# Tuning a minibinder against an Acinetobacter bacteriocin immunity protein

The starting design is a 64-residue minibinder that lays its second and third helices against a bacteriocin immunity protein from Acinetobacter.

Target: MNFEEFDQLIERMSREGEYAKVDIILDNKINEILMLDEAEISKYLFLYASLAGDMESLDRFDRLFEQAVALGKANKSDLKMYENLSPANRWL

Starting binder: MTETERGFRILDEAIERAEARAAADPGDREARWKLSMYRYGREIGPSDNPDHRDMFRRVLRRAR

Co-folded model of the target and the binder:
Amino acid sequence: MNFEEFDQLIERMSREGEYAKVDIILDNKINEILMLDEAEISKYLFLYASLAGDMESLDRFDRLFEQAVALGKANKSDLKMYENLSPANRWL
Amino acid sequence: MTETERGFRILDEAIERAEARAAADPGDREARWKLSMYRYGREIGPSDNPDHRDMFRRVLRRAR
């Protein structure tokens, strides 16, 4: 599944509230997302954050974000989002 | 009421529900995550930044 098909499917499932149906697809796309340039990866960091809603999808978002930071691909806006949504804030 | 004002009202109501859940069960990690997500969505609001705007829209769908 290419990024255009991925984007269309995720948007449709988001509009329909079918979040659980896309978990496997979201998991499988992480490595391809991490190959994107810094200019393009933010879209998916924000997307995965907005789709998180249970412990498995929280772990997926945290894995994606932490790896993007390790690769030096998280910009200032991404880092600010994660500060607000970080595990430390979730458990306080 | 503008569309933006309605969106903020939806978020405020969802925040209240998530706060009540978290107060009733401090171990409810889903409620605490939703609270963080709704509060952040409210902070950024609609925006000229496409990523923020898309996030705001998706967060509103979840908050309904």
């Amino acid at each position: 599944m290419n990024f255009e098909e991925f984007d269309q499917l995720i948007e449709r499932m988001s509009r329909e509230g079918e979040y659980a149906k896309v978990d496997i697809i979201l998991d499988n796309k992480i490595n391809e997302i991490l190959m994107l340039d810094e200019a393009e990866i933010s879209k998916y960091l924000f997307l995965y954050a907005s789709l998180a809603g249970d412990m498995e999808s929280l772990d997926r978002f945290d894995r994606l974000f932490e790896q993007a930071v390790a690769l030096g691909k998280a910009n200032k806006s991404d880092l600010k989002m994660y500060e607000n949504l970080s595990p430390a804030n979730r458990w306080l | 009421m503008t569309e933006t004002e309605r969106g903020f009202r939806i978020l405020d109501e969802a925040i209240e529900r998530a706060e009540a859940r978290a107060a009733a069960d401090p171990g409810d990690r889903e409620a605490r995550w939703k609270l963080s997500m709704y509060r952040y969505g409210r902070e950024i609001g609609p925006s000229d930044n496409p990523d923020h705007r898309d996030m705001f829209r998706r967060v509103l769908r979840r908050a309904r």

On binder helix 2, W33 sits among target A52, L58, F61 and L85. Helix 3 covers target F46 at one end, and its arginines reach target E11 and the backbone of S50 to A52 at the other. All structures and outcomes here come from computational modelling, so they are plausible but untested by experiment.

Mutations always refer to the binder, and each candidate is built from and compared with the working design, the best one so far.

## Candidate 1: R32K/Y40F

R32 hydrogen-bonds to the backbone of target W91 and rests on L92, while Y40 lies against target M81 and N84. Predicted affinity is about the same, so the working design stays. K32 touches target W91 without the hydrogen bond, and F40 adds target F46 and L85. The tyrosine hydroxyl looks dispensable, though the changes could offset each other.

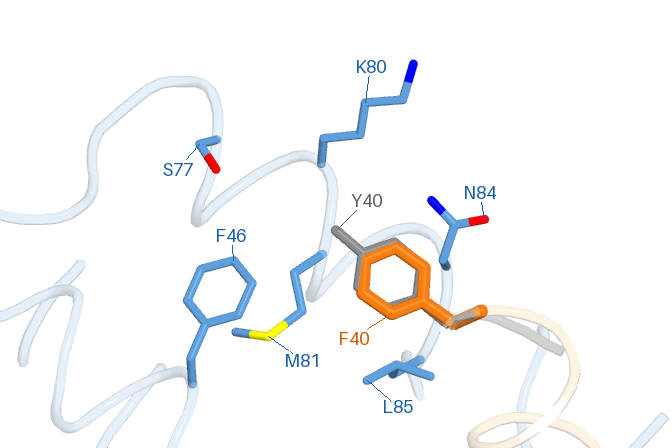
Y40F near target F46, M81 and N84, with the old side chain gray, the new one orange and target residues blue. In every panel, a dashed line is a polar contact in that particular model; the text goes by what most predictions agree on, which may be fewer bonds.

## Candidate 2: R32Y/Y40R

The same positions change: R32 beside target W91 and L92, and Y40 over target M81 and N84. Computed binding goes down sharply. The model cannot place this binder reliably, leaving no contacts to interpret. One possibility is that a charged side chain suits the largely nonpolar patch under position 40 poorly.

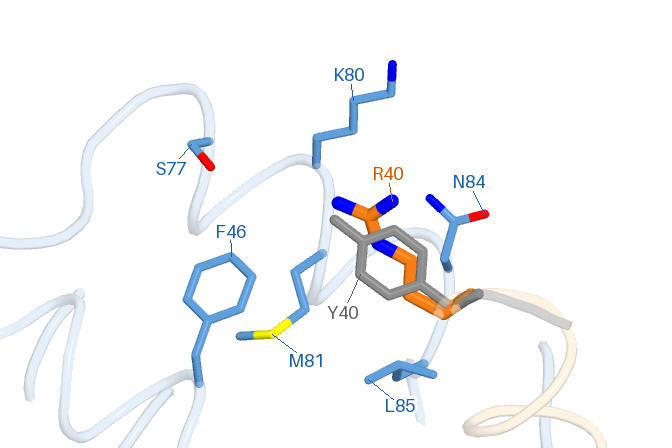
Y40R laid onto the earlier design's pose, near target F46, M81 and N84.

## Candidate 3: M37L/R61I

M37 touches target S50. R61 forms a salt bridge with target E11, hydrogen-bonds to S14 and contacts R15. Predicted affinity increases, and both mutations enter the working design.

L37 only grazes target A49, S50 and L85, I61 brushes target S14 and Y19, and binder M55 gains contact with target S50. With polar bonds lost, the contacts do not readily explain the gain. Leucine, being less flexible than methionine, may cost less to hold in place.

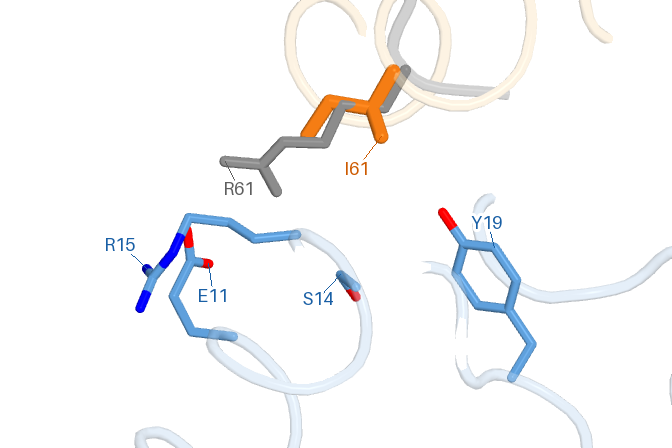
R61I beside target E11, S14, R15 and Y19.

## Candidate 4: N49T/R62N

N49, in a binder loop, skims target S77. R62 leans on target Y19 and hydrogen-bonds to the backbone of S50 and A52. The pair is predicted to impair binding severely, and no dependable pose emerges. Losing arginine's reach is a plausible cause, but the loop change could also matter.

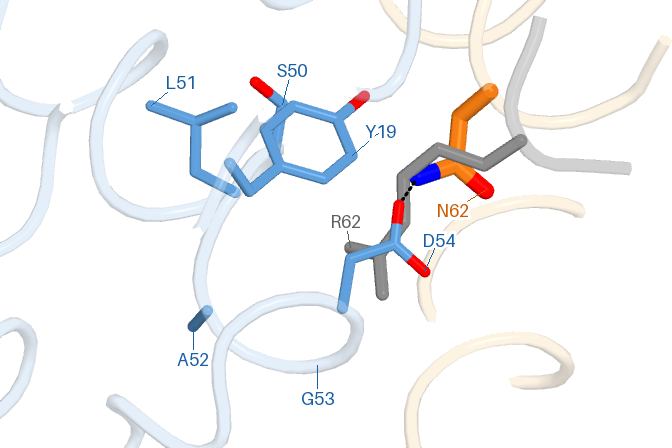
R62N with target Y19, S50 and A52.

## Candidate 5: W33Y/E43N

W33 hydrogen-bonds to the backbone of target A52 and contacts G53, L58, F61 and L85. E43 hardly reaches target N84. Predicted affinity rises substantially, and both mutations are carried forward.

Y33 bonds to the backbone of target A49 instead, still touching A52, L58 and L85, while N43 makes no lasting contact. Binder L37 now settles against target S50 and L85, and binder E30 meets target G53. The smaller ring may let helix 2 seat better, although removing the charge at 43 could contribute.

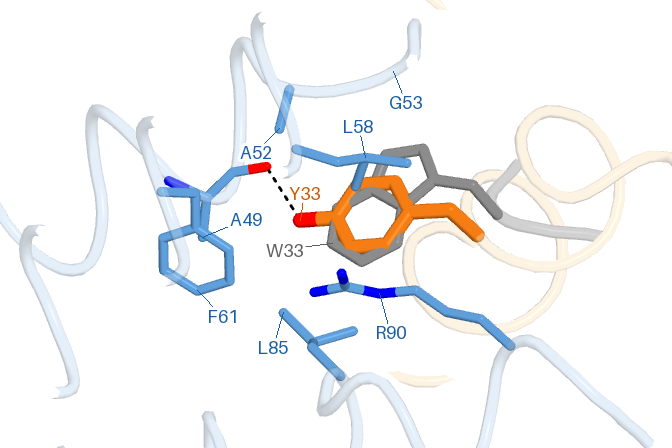
W33Y among target A49, A52, L58 and L85.

## Candidate 6: L37M/R57K

L37 sits against target S50 and L85, and R57 forms a salt bridge with target E11. Predicted affinity falls steeply. M37 keeps only target S50, K57 loses the bridge, and binder D51 ends up near the like-charged target D78. Lysine preserves charge but not arginine's hydrogen-bonding geometry, so both poorer pairing and poorer packing may be responsible.

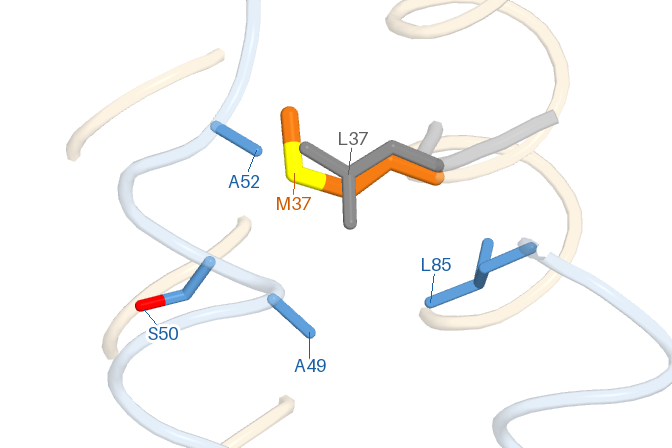
L37M next to target S50 and L85.

## Candidate 7: A22V/I61R

A22, on helix 1, has no stable target contact, and I61 lightly touches target S14 and Y19. Computed binding is essentially unchanged, and neither mutation is kept. R61 regains its salt bridge with target E11, but binder R62 leaves target Y19 and binder R29 nears the positive target R90. Another bridge may add little when binder R57 and R58 already engage that glutamate.

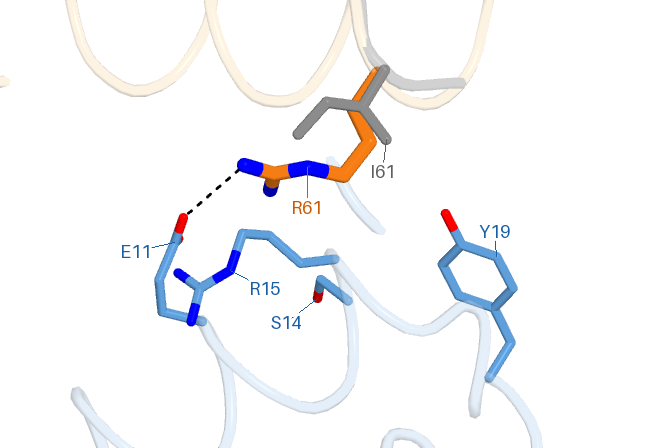
I61R facing target E11, S14 and R15.

## Candidate 8: R29L/R62N

R29 grazes target M55 and L58, while R62 spans target Y19 and the backbone of S50 and A52. This combination is expected to hurt badly. L29 contacts target M55 and R90, and N62 keeps the backbone bonds but loses target Y19. Those bonds alone may not substitute for a long side chain, though position 29 could share the blame.

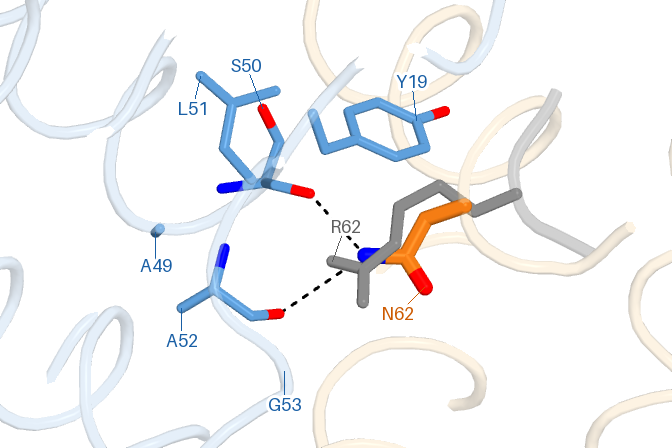
R62N near target Y19 and the stretch from A49 to G53.

## Candidate 9: Y33T/I61Q

Y33 bonds to the backbone of target A49 amid A52, L58 and L85, and I61 skims target S14 and Y19. Computed binding goes down by a wide margin. T33 touches only target L58 and R90, Q61 makes glancing contacts, and binder E30 loses target G53. Threonine is probably too short to fill the site or reach the backbone.

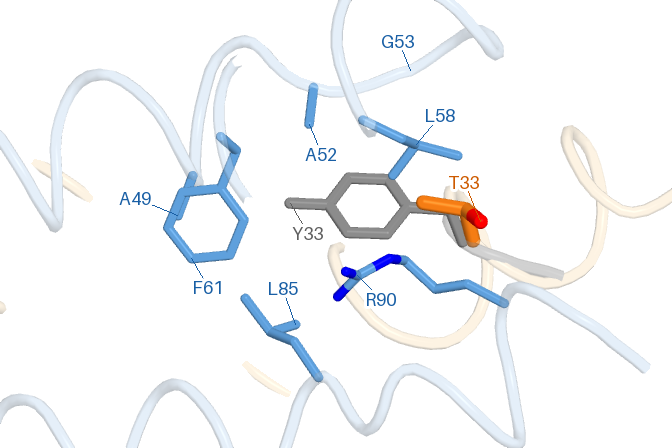
Y33T among target A49, L58, L85 and R90.

## Candidate 10: Y33W/I61R

Here Y33, bonded to target A49, and I61, near target S14 and Y19, return to their starting identities. Predicted affinity decreases. W33 bonds to the backbone of target A52 and R61 pairs with target E11, but binder E30 and L37 lose target G53 and S50, respectively. Since I61R is tolerated in candidate 7, tryptophan is the likelier cause, perhaps spreading its own contacts at its neighbours' expense.

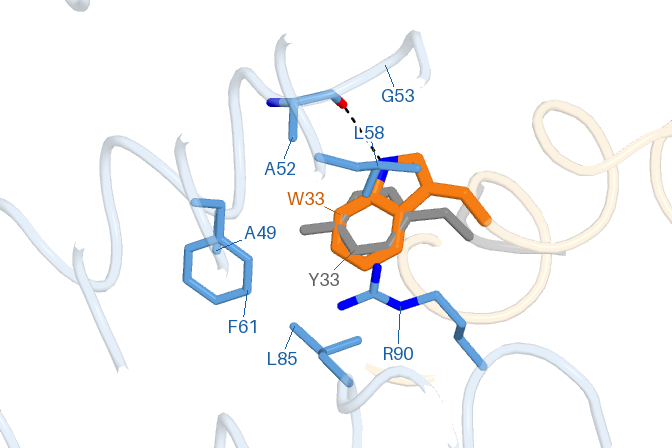
Y33W with target A49, A52, F61 and L85.

## Candidate 11: R32K/R58K

R32 now rests on target R90 and L92. R58 pairs with target E11 and lies along L47 and S50. Predicted affinity holds roughly level, leaving the working design as it is. K32 contacts target R90 and W91, and K58 keeps the salt bridge while touching target S14 and L47. Either long, positive side chain seems adequate at these positions.

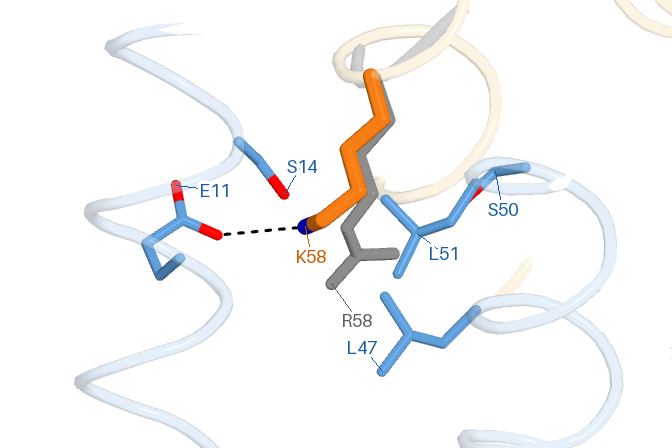
R58K beside target E11, S14 and L47.

## Candidate 12: S36Q/L37V

S36 just reaches target N84 and L85, and L37 contacts target S50 and L85. The result is a large fall in predicted affinity. Q36 meets target L85 and N89, while V37 loses target S50. Valine is shorter and less favorable in a helix than leucine, and glutamine may crowd the interface; either could account for the loss.

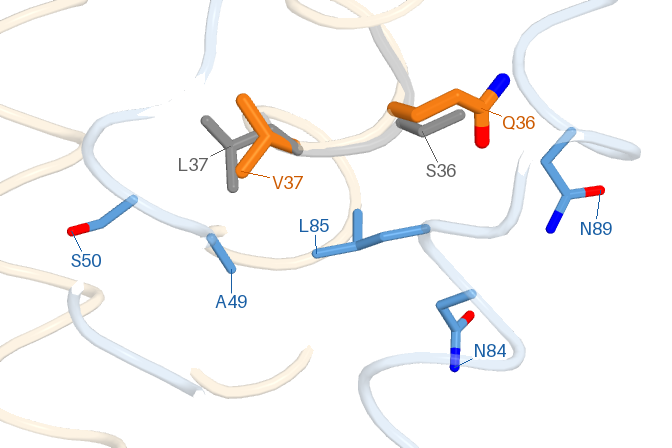
S36Q/L37V against target S50, L85 and N89.

## Candidate 13: L37R/H52E

L37 lies between target S50 and L85, while H52 touches target F46 and hydrogen-bonds to S77. Together the mutations are predicted to impair binding greatly. R37 bonds to the backbone of target S50 and A52 but leaves L85, and binder R62 loses its bond to target A52. E52 no longer bonds to target S77. The new arginine may be competing for backbone that is already served.

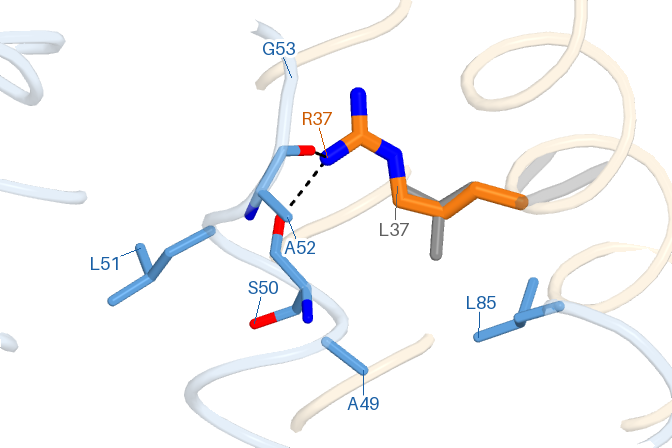
L37R near target S50, A52 and L85.

## Candidate 14: R57K/R62Y

R57 pairs with target E11, and R62 holds target Y19 and the backbone of S50 and A52. Predicted affinity decreases sharply. K57 again misses the salt bridge, and Y62 keeps target Y19 without the backbone bonds. Both losses probably matter, but their shares cannot be separated.

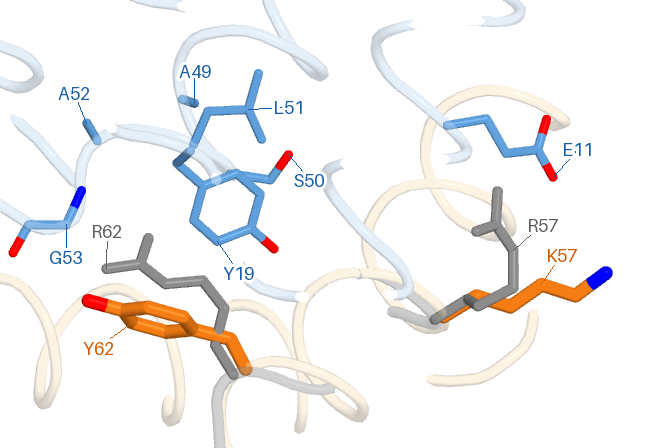
R57K/R62Y with target E11, Y19, S50 and A52.

## Candidate 15: E30D/S36A

E30 touches target G53, and S36 brushes target N84 and L85. Computed binding goes down steeply. The binder shifts, D30 has no consistent contact, and binder R62 loses target Y19, while A36 still grazes the same residues. Aspartate may be too short to reach the target loop, though these small changes only partly explain so large an effect.

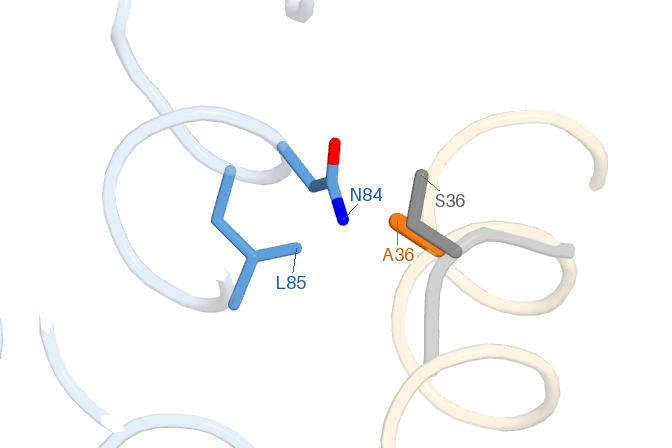
S36A near target N84 and L85, with the old binder laid onto the new pose.

## Candidate 16: D51N/M55L

D51 contacts target S42 and F46, and binder M55 covers target F46, S50 and M81. Predicted affinity barely moves, so the pair is not adopted. N51 loses target S42 and L55 loses target M81, but both retain F46. Covering that ring may matter more than the outlying contacts.

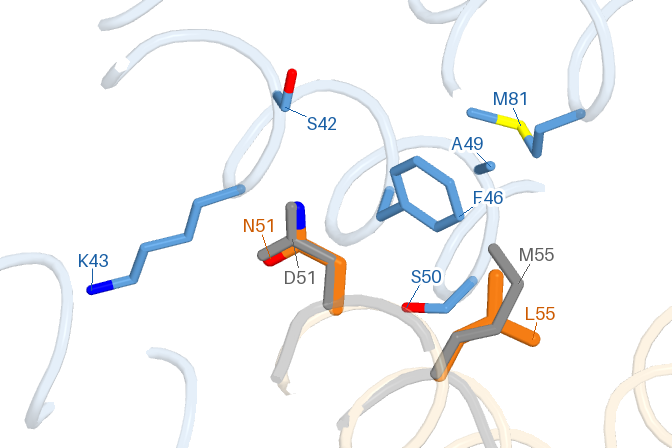
D51N/M55L around target S42, F46, S50 and M81.

## Candidate 17: S36W/L37I

S36 sits at the edge of target N84 and L85, next to L37 on target S50 and L85. These mutations are expected to hurt severely. The model finds no trustworthy placement. Tryptophan may be too bulky here, or isoleucine's branching may disturb the fit.

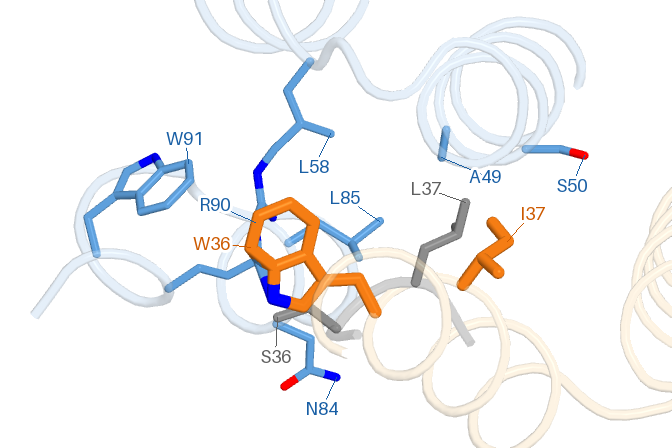
S36W/L37I near target S50, N84, L85 and W91.

## Candidate 18: R29I/D51Y

R29 lightly contacts target M55 and L58, and D51 lies on target S42 and F46. Predicted affinity falls. I29 rests against target M55 and R90, and Y51 adds target K43, so the contacts offer no clear explanation. As in candidate 8, a hydrophobic residue at 29 accompanies a loss, but it is never tested alone.

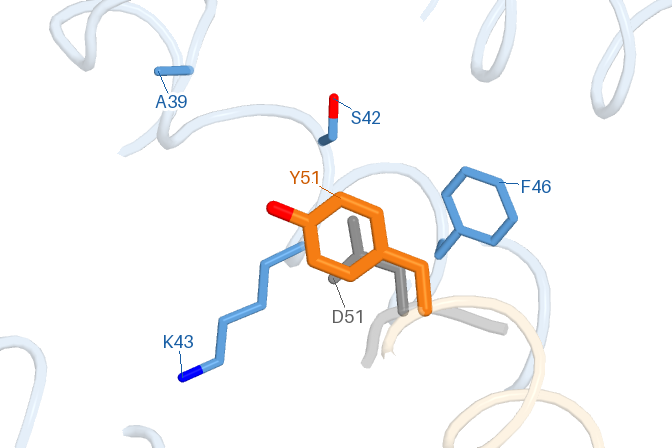
D51Y beside target S42, K43 and F46.

## What this target wants from a binder

The best design is candidate 5, carrying W33Y/M37L/E43N/R61I. Its predicted affinity is far above that of the start, and its interface is modelled with confidence.

Final binder: MTETERGFRILDEAIERAEARAAADPGDREARYKLSLYRYGRNIGPSDNPDHRDMFRRVLIRAR

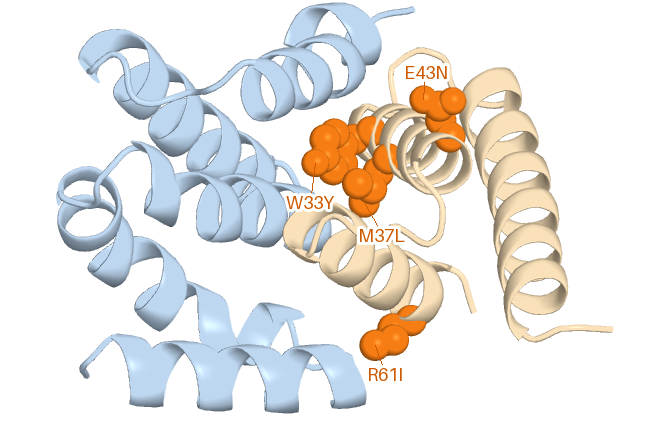
The final complex, with the target pale blue, the binder pale orange and side chains that differ from the start as orange spheres.

Because mutations come in pairs, preferences at single positions are inferences. On helix 2, the predictions favor tyrosine at 33 to reach the backbone of target A49, leucine at 37 against target S50 and L85, and an aromatic ring at 40 over target F46 and M81. They also favor keeping binder E30 and S36.

On helix 3, they favor H52 bonding to target S77, a hydrophobic residue at 55 on target F46, and arginine at 57 plus a positive residue at 58 facing target E11. Binder R62 combines backbone hydrogen bonds with contact to target Y19, which neither replacement manages.

Binder positions 32 and 51 appear to accept conservative changes, and 61 takes isoleucine or arginine. The predictions argue against threonine or tryptophan at 33, bulk at 36, arginine at 37 or 40, and replacing R57 or R62. Extra contacts alone are no guarantee of higher predicted affinity.